# Shaping a minibinder for a carboxymuconolactone decarboxylase family protein

The target is a carboxymuconolactone decarboxylase family protein from Alcanivoracaceae, possibly a single domain of it.

Target sequence: MKARFDFYNASPDTMKAVFATQKVIDATGLEHRLVELVKLRASQINGCLFCMSMHAADARNRGIPNEVLDTLPGWHEAPWFSQRERAALAWTDHLTRLSDADHDDEALYRALADQFTEKECTDLTYVIGVINMLNRFGVGFRRAPD

The binder is a miniprotein of 68 residues.

Starting sequence: DDLFERMKKYSKEELREFFEEASGDEEKAKRAANHYVHNKPSDAIVEYFLEYMFDDEDDLRRFLRLVQ

A model of the two together, with the target as the first chain:
């Protein structure tokens, strides 16, 4: 399947803003493993092949075992995610499938708030928003890995 | 001079080595090399890309000296 065009290089001013957004993520202080799991999970839900390829490679480079990455879609039942990671993954699923979500799910929010400070909730939600934005470019313009 | 053309001369592993030497950080170097080969920044983008990959301006200057 051919890409529609190279969005990454088509608008330098847009990409400059995207890079600035990515620097904010790096400055949050959230665990690198957590961020990579969130980015990969959102990309799986949205079916962004380019983003899945890139973030799976980043996760492997950080030493996340292949078994963890291969089973990420089954995180509900997997024993190797911490309570904090599970709360983040639930939040990721919720906000990625936003139009289908129960916006009044208090148990979901309590699980998040038990594991993350208000600052961390904000930063995590920012990471989810940013990866979802990038997934639009990848899916919309059919960006594929080499 | 032409940073885009200079970087194109090197393999992913060679660039990863330059990233690591410049930053002193193996994980950052792996990420930078991975993102470079996936995204293939053009001449118009490459400087913004490198500014993103390096937090420290001194590390970026070291990288630029290594990429001849």

The site on the target spans helices and loops. It includes nonpolar and aromatic side chains (Tyr8, Pro12, Phe19, Phe50, Met54) and polar or charged ones (Asn9, Lys16, Lys23, Asp26, Asp58, Arg62, Arg143, Asp146). The binder meets it with helices 3 and 4 and the adjoining loops.

All structures and binding outcomes here are computed, not measured. Each mutant is built on and compared with the current lead, the best design so far, which is initially the starting design.

## Helices 3 and 4 and the loop between them

How would you characterise the impact of binder Lys40 to Tyr with Pro41 to Asn on the bound state?

Result: The bound state is predicted to be destabilised, and the current lead stays. Binder Lys40 forms a salt bridge with target Asp146 and a backbone hydrogen bond to target Asn9, while binder Pro41 only grazes the target. Tyrosine cannot keep the salt bridge, and losing proline may loosen the loop. Either could matter, but the mutant has no reliable modelled placement to inspect.

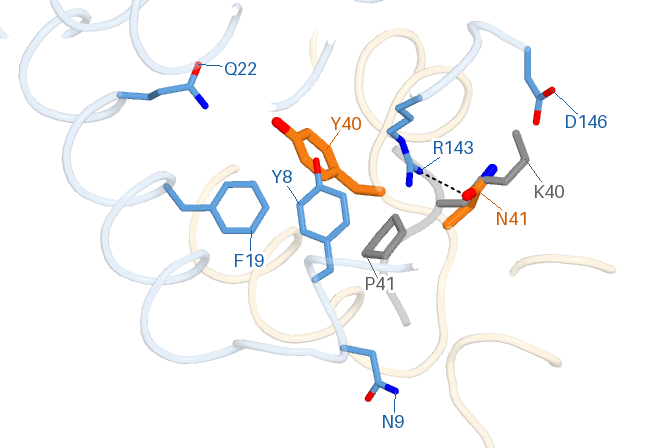
Binder Lys40 to Tyr and Pro41 to Asn, with old side chains in gray, new ones in orange, and target residues, including Tyr8, Asn9 and Asp146, in blue. The close-ups each come from a single predicted structure, whose polar contacts are dashed; the text counts only contacts that most of the models share.

Which label fits binder Lys30 to Gln with His35 to Ile: beneficial, detrimental or neutral?

Result: Strongly detrimental in the prediction, so neither is kept. Binder Lys30 rests against target Asn61, and binder His35 lies against target Met54 while hydrogen bonding to Asp58. The mutant's position is uncertain. Isoleucine would leave that target carboxylate short of a partner, a plausible cost that cannot be separated from the other substitution.

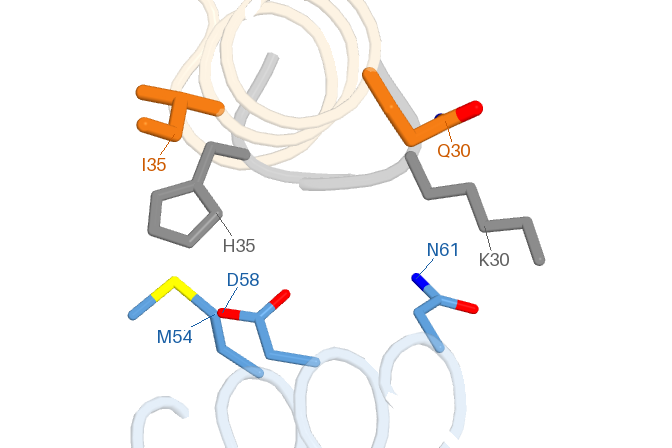
Binder His35 to Ile and Lys30 to Gln, with target Met54, Asp58 and Asn61.

Would ordering the binder with Lys30 to His and Tyr52 to Thr give me a better one than I have now?

Result: No, a worse binder is predicted, and the pair is dropped. Besides altering the contact with target Asn61, it removes the binder's Tyr52 ring from target Phe19, Gln22 and Lys23. Threonine is probably too short to span that surface, though the new contacts cannot be modelled with confidence.

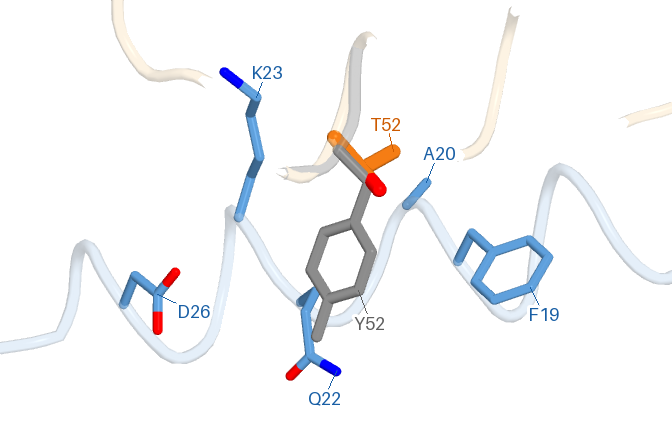
Binder Tyr52 to Thr, with target Phe19, Gln22 and Lys23.

True or false: relative to the current lead, binder Asn34 to Phe with Tyr52 to Leu would favor binding?

Result: False; it is predicted to disfavor binding greatly, and is discarded. Binder Asn34 hydrogen bonds to target Asp58 and the backbone of target Met54, which a phenyl ring cannot do. Leucine also offers less surface than binder Tyr52. No dependable complex emerges, so both explanations are inferences.

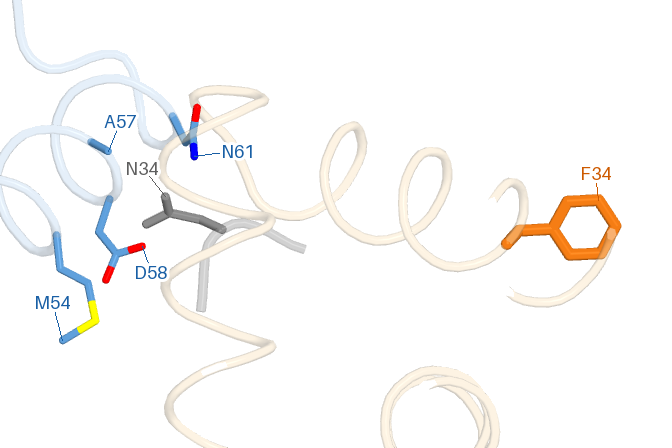
Binder Asn34 to Phe, laid onto the earlier design's pose, with target Met54, Ala57, Asp58 and Asn61.

Does binder Ser42 to Asp with Ile45 to Val leave the target bound more firmly than the current lead does?

Result: Yes, more firmly in the prediction, and this mutant becomes the current lead. Binder Asp42 gives up serine's side-chain hydrogen bond to target Asn9 but keeps the backbone bond and the packing. Binder Val45 retains isoleucine's contacts with target Tyr8, Pro12 and Phe19, and adds Asn9. Binder Pro41 now presses on target Tyr8, and binder Ala44 and Tyr48 reach target Pro12. The loop seems to seat more closely, through either substitution or both.

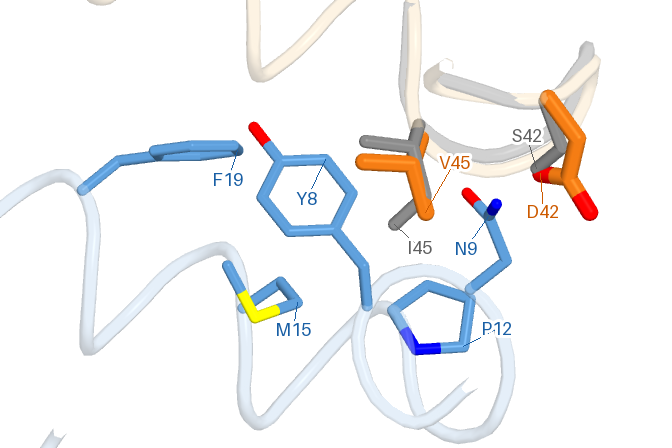
Binder Ile45 to Val and Ser42 to Asp, with target Tyr8, Asn9, Pro12 and Phe19.

## Around target Asp26, Lys16 and Tyr8

What does binder Arg31 to Gln with Asp42 to Thr do to the bound state?

Result: The modelled bound state is greatly destabilised, and the current lead stands. Binder Arg31 pairs with target Asp26, although it also lies near the target's positive Lys39. Binder Asp42 hydrogen bonds to target Asn9 through its backbone, as threonine could in principle. The mutant cannot be placed reliably, and the old contacts alone do not explain so large a loss.

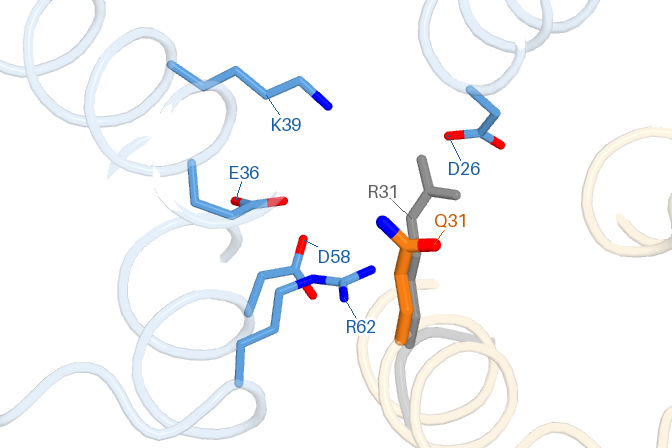
Binder Arg31 to Gln, with target Asp26, Lys39, Asp58 and Arg62.

Is binder Tyr48 to Asp beneficial, detrimental or neutral?

Result: About neutral in the prediction, so tyrosine stays. Its ring lies across target Pro12, Lys16 and Phe19. Aspartate loses the proline contact, still touches the other residues and gains a salt bridge with target Lys16. The charge pair may repay the lost packing.

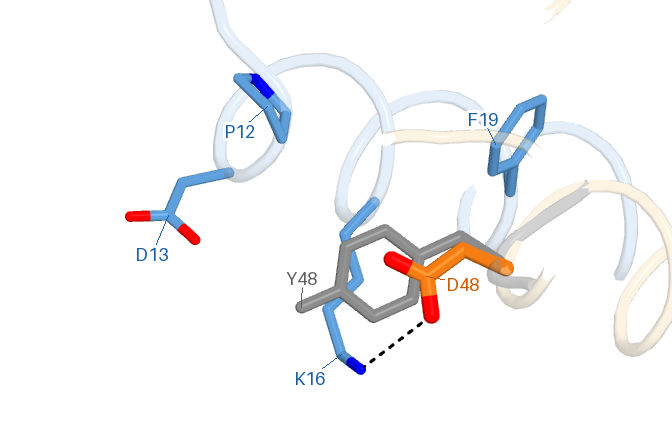
Binder Tyr48 to Asp, with target Pro12, Lys16 and Phe19.

Would ordering the binder with Asn39 to Ile give me a better one?

Result: Yes, a better binder is predicted, and it becomes the current lead. Binder Asn39 touches target Tyr8 and makes a backbone hydrogen bond to target Arg143. Isoleucine keeps both and also reaches target Phe19 and Met54, although binder Pro41 and Val45 lose contact with target Tyr8. This substitution stands alone and earns the credit, probably because a nonpolar side chain suits these hydrophobic surroundings better than an amide does.

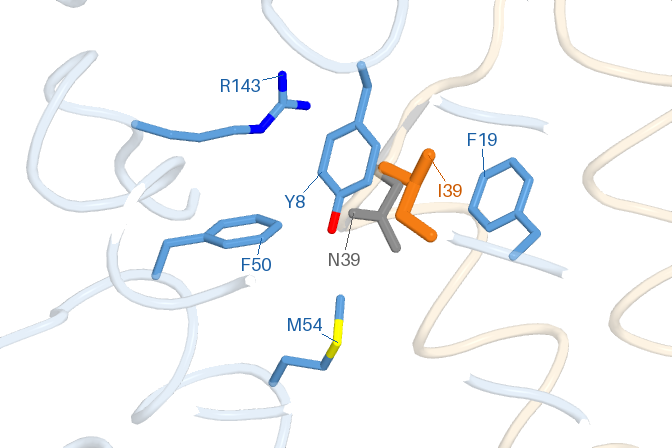
Binder Asn39 to Ile, with target Tyr8, Phe19, Met54 and Arg143.

True or false: binder Lys9 to Arg with Arg31 to Glu would favor binding over the current lead?

Result: False; predicted binding is essentially unaffected, and neither is adopted. Binder position 9, in helix 1, has no lasting contact either way. Binder Glu31 trades the salt bridge with target Asp26 for one with Arg62, while sitting near the target's negative Asp26 and Asp58. Binder Lys28 takes over the pairing with target Asp26, which may be why the charge reversal is tolerated.

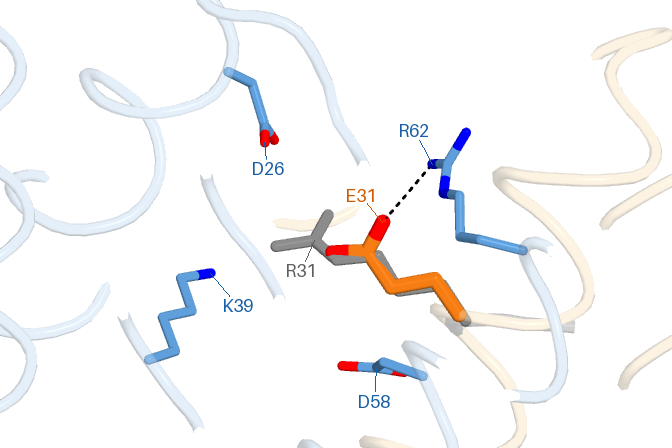
Binder Arg31 to Glu, with target Asp26, Lys39, Asp58 and Arg62.

## Around target Lys23 and Phe19

Is the target held more firmly after binder Glu51 to Asp with Phe54 to Leu?

Result: No, less firmly in the prediction, and the pair is set aside. Binder Glu51 and Phe54 both make backbone hydrogen bonds to target Lys23. Binder Asp51 keeps its bond and adds a salt bridge to that lysine, but binder Leu54 has no persistent contact. The new charge pair apparently fails to offset what is lost.

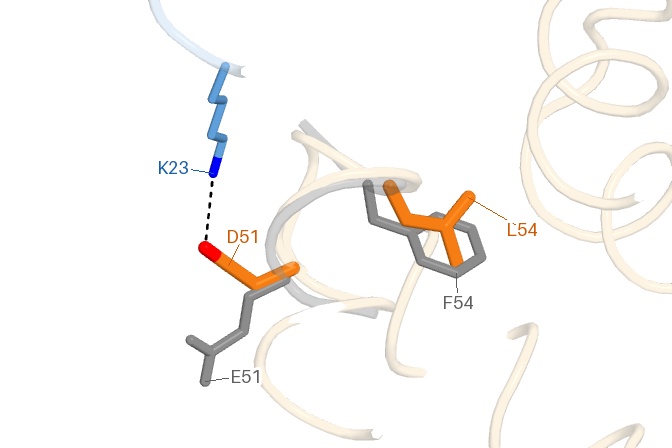
Binder Glu51 to Asp and Phe54 to Leu, with target Lys23.

How does the bound state respond to binder Ile39 to Trp with Tyr48 to Met?

Result: It is predicted to be greatly destabilised, so the current lead remains. Binder Trp39 keeps target Tyr8, Met54 and Arg143 and reaches Phe7, Met15 and Phe50, but leaves Phe19. Binder Met48 keeps tyrosine's partners. The binder's loop rearranges: Lys40 loses its bond to target Asn9, Ala44 leaves target Pro12, and Val45 leaves target Phe19. Binder Pro41 and Val45 regain target Tyr8, while binder Asp42 nears the like charge of target Asp6. Tryptophan's bulk may displace the loop, though it is not tested alone.

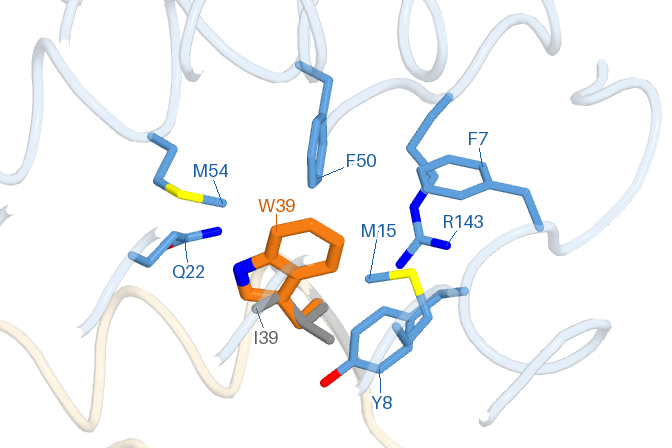
Binder Ile39 to Trp, with target Phe7, Tyr8, Met15, Phe50 and Met54.

Beneficial, detrimental or neutral: which describes binder Val45 to Leu with Tyr48 to Trp?

Result: Detrimental, as computed, and neither is kept. Binder Leu45 adds target Tyr8 and Met15 to valine's contacts, and binder Asp55 gains a salt bridge with target Lys23. Binder Trp48 keeps target Lys16 and Phe19 but loses Pro12. These contacts do not readily explain the decline, since aspartate at binder position 48 loses the same proline contact without evident cost.

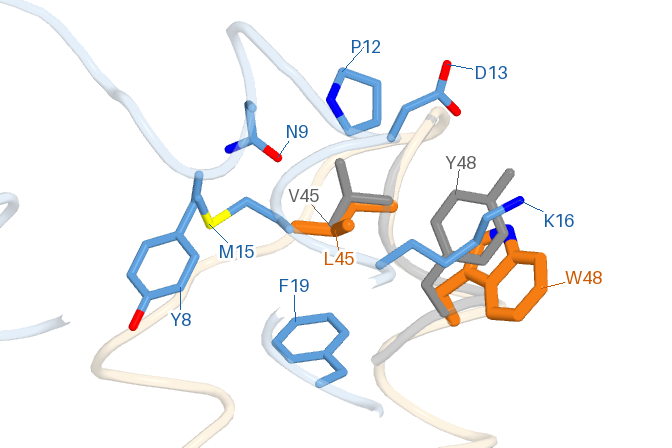
Binder Val45 to Leu and Tyr48 to Trp, with target Tyr8, Pro12, Met15, Lys16 and Phe19.

## From target Arg62 across to Phe19

Would I get a better binder by ordering it with Glu27 to Ile and Asp43 to Glu?

Result: Yes, a better binder is expected, and it becomes the current lead. Binder Glu27 forms a salt bridge with target Arg62, whereas isoleucine packs against that residue, perhaps using the arginine's nonpolar stem. Binder position 43 has no stable contact before or after, but an indirect contribution cannot be excluded.

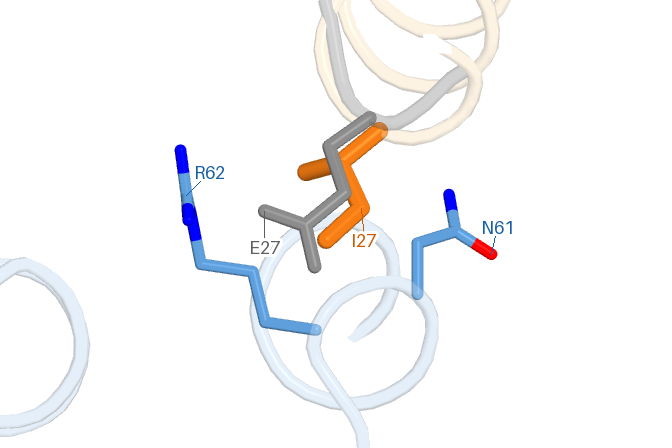
Binder Glu27 to Ile, with target Asn61 and Arg62.

True or false: on this new current lead, binder Lys9 to Arg with Arg31 to Glu would favor binding?

Result: False; predicted binding is again about the same, and the pair is left out. Binder Arg9 still has no lasting contact. Binder Glu31 pairs with target Arg62, now near the like charges of target Glu36 and Asp58, and binder Lys28 again picks up target Asp26. Gains and losses appear to cancel.

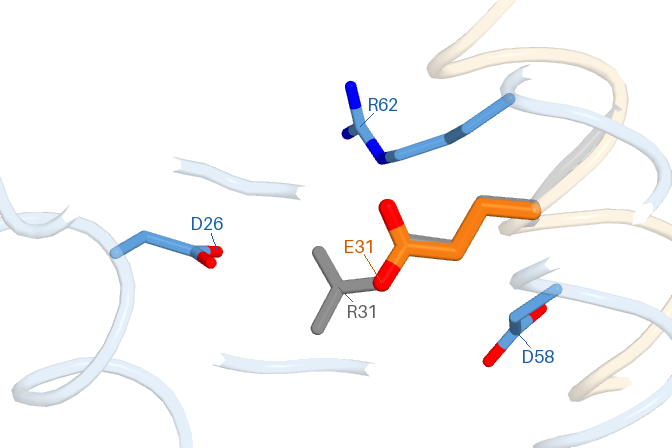
Binder Arg31 to Glu, with target Asp26, Asp58 and Arg62.

Does binder His38 to Val with Ile39 to Met leave the target more firmly bound?

Result: No, far less firmly in the prediction, and both are rejected. Binder Val38 keeps target Phe50, Met54 and the backbone bond to Arg143, but loses histidine's packing and hydrogen bond with target Ser53. Binder Met39 keeps target Tyr8 and Phe19 while losing Met54 and Arg143. Binder Asn34 loses its hydrogen bonds, and binder Tyr52 loses one that the current lead makes to target Gln22. Binder Lys40 also nears the positive target Arg143. New contacts from binder Ile27 to target Asn61 and binder His35 to target Asp58 do not appear to compensate. Together, the substitutions may unseat helix 3.

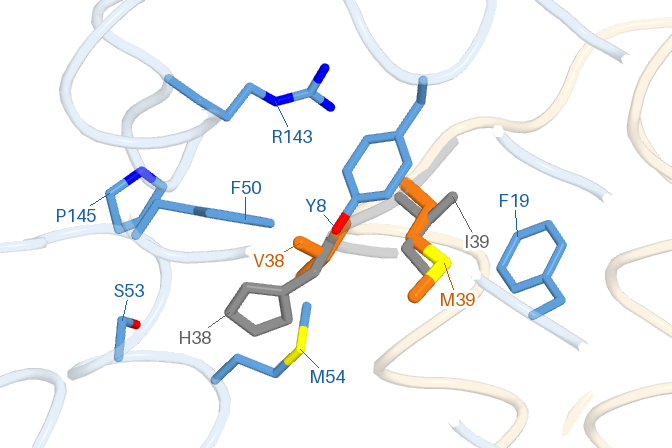
Binder Ile39 to Met and His38 to Val, with target Tyr8, Phe19, Phe50, Ser53, Met54 and Arg143.

What is the impact of binder Phe49 to Asp on the bound state?

Result: The bound state is predicted to be greatly destabilised, so phenylalanine stays. Binder Phe49 rests against target Phe19, and the mutant finds no convincing placement. Aspartate probably puts a charge where nonpolar packing is needed, and may also disturb the binder's own fold.

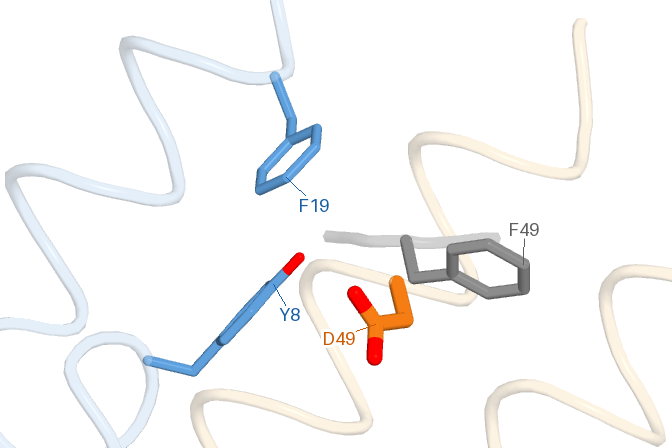
Binder Phe49 to Asp, with target Tyr8 and Phe19.

Would you label binder Val37 to Met beneficial, detrimental or neutral?

Result: Roughly neutral, as computed, and valine is retained. Binder Val37 has no consistent target contact, and methionine only brushes target Asp146. Binder His38 gains a hydrogen bond to the backbone of target Met54 without apparent benefit. The substituted side chain seems peripheral to the interface.

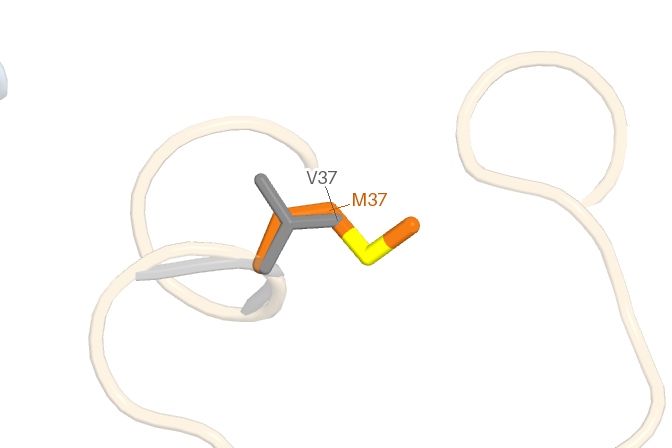
Binder Val37 to Met, with no target residue close enough to be drawn.

## The whole interface

The best design carries Glu27 to Ile, Asn39 to Ile, Ser42 to Asp, Asp43 to Glu and Ile45 to Val. It is predicted to bind far better than the starting design, and its interface is modelled with confidence.

Final sequence: DDLFERMKKYSKEELREFFEEASGDEIKAKRAANHYVHIKPDEAVVEYFLEYMFDDEDDLRRFLRLVQ

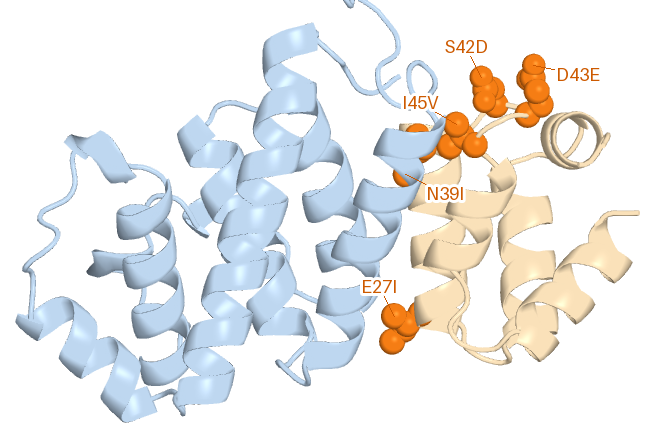
The final complex, with the target in pale blue, the binder in pale orange and side chains that differ from the start as orange spheres.

The predictions favor a binder that covers target Tyr8, Pro12, Phe19 and Met54 with well-fitted nonpolar side chains. The clearest evidence is for isoleucine at binder position 39 and phenylalanine at 49. Binder Val45 with Asp42, and Ile27 with Glu43, are favored as pairs. Mutants with combined substitutions also suggest keeping binder Asn34, His35 and His38 to hydrogen bond with target Asp58 and Ser53, binder Lys40 opposite target Asp146, and binder Tyr52 and Phe54 beside target Lys23.

Binder position 31 tolerates either charge, 48 accepts aspartate and 37 accepts methionine, all without predicted gain. The predictions argue against a negative charge at binder position 49 and, less directly, against enlarging the side chains at 39 and 45 or replacing the hydrogen-bonding residues at 34, 35 and 38 with nonpolar ones.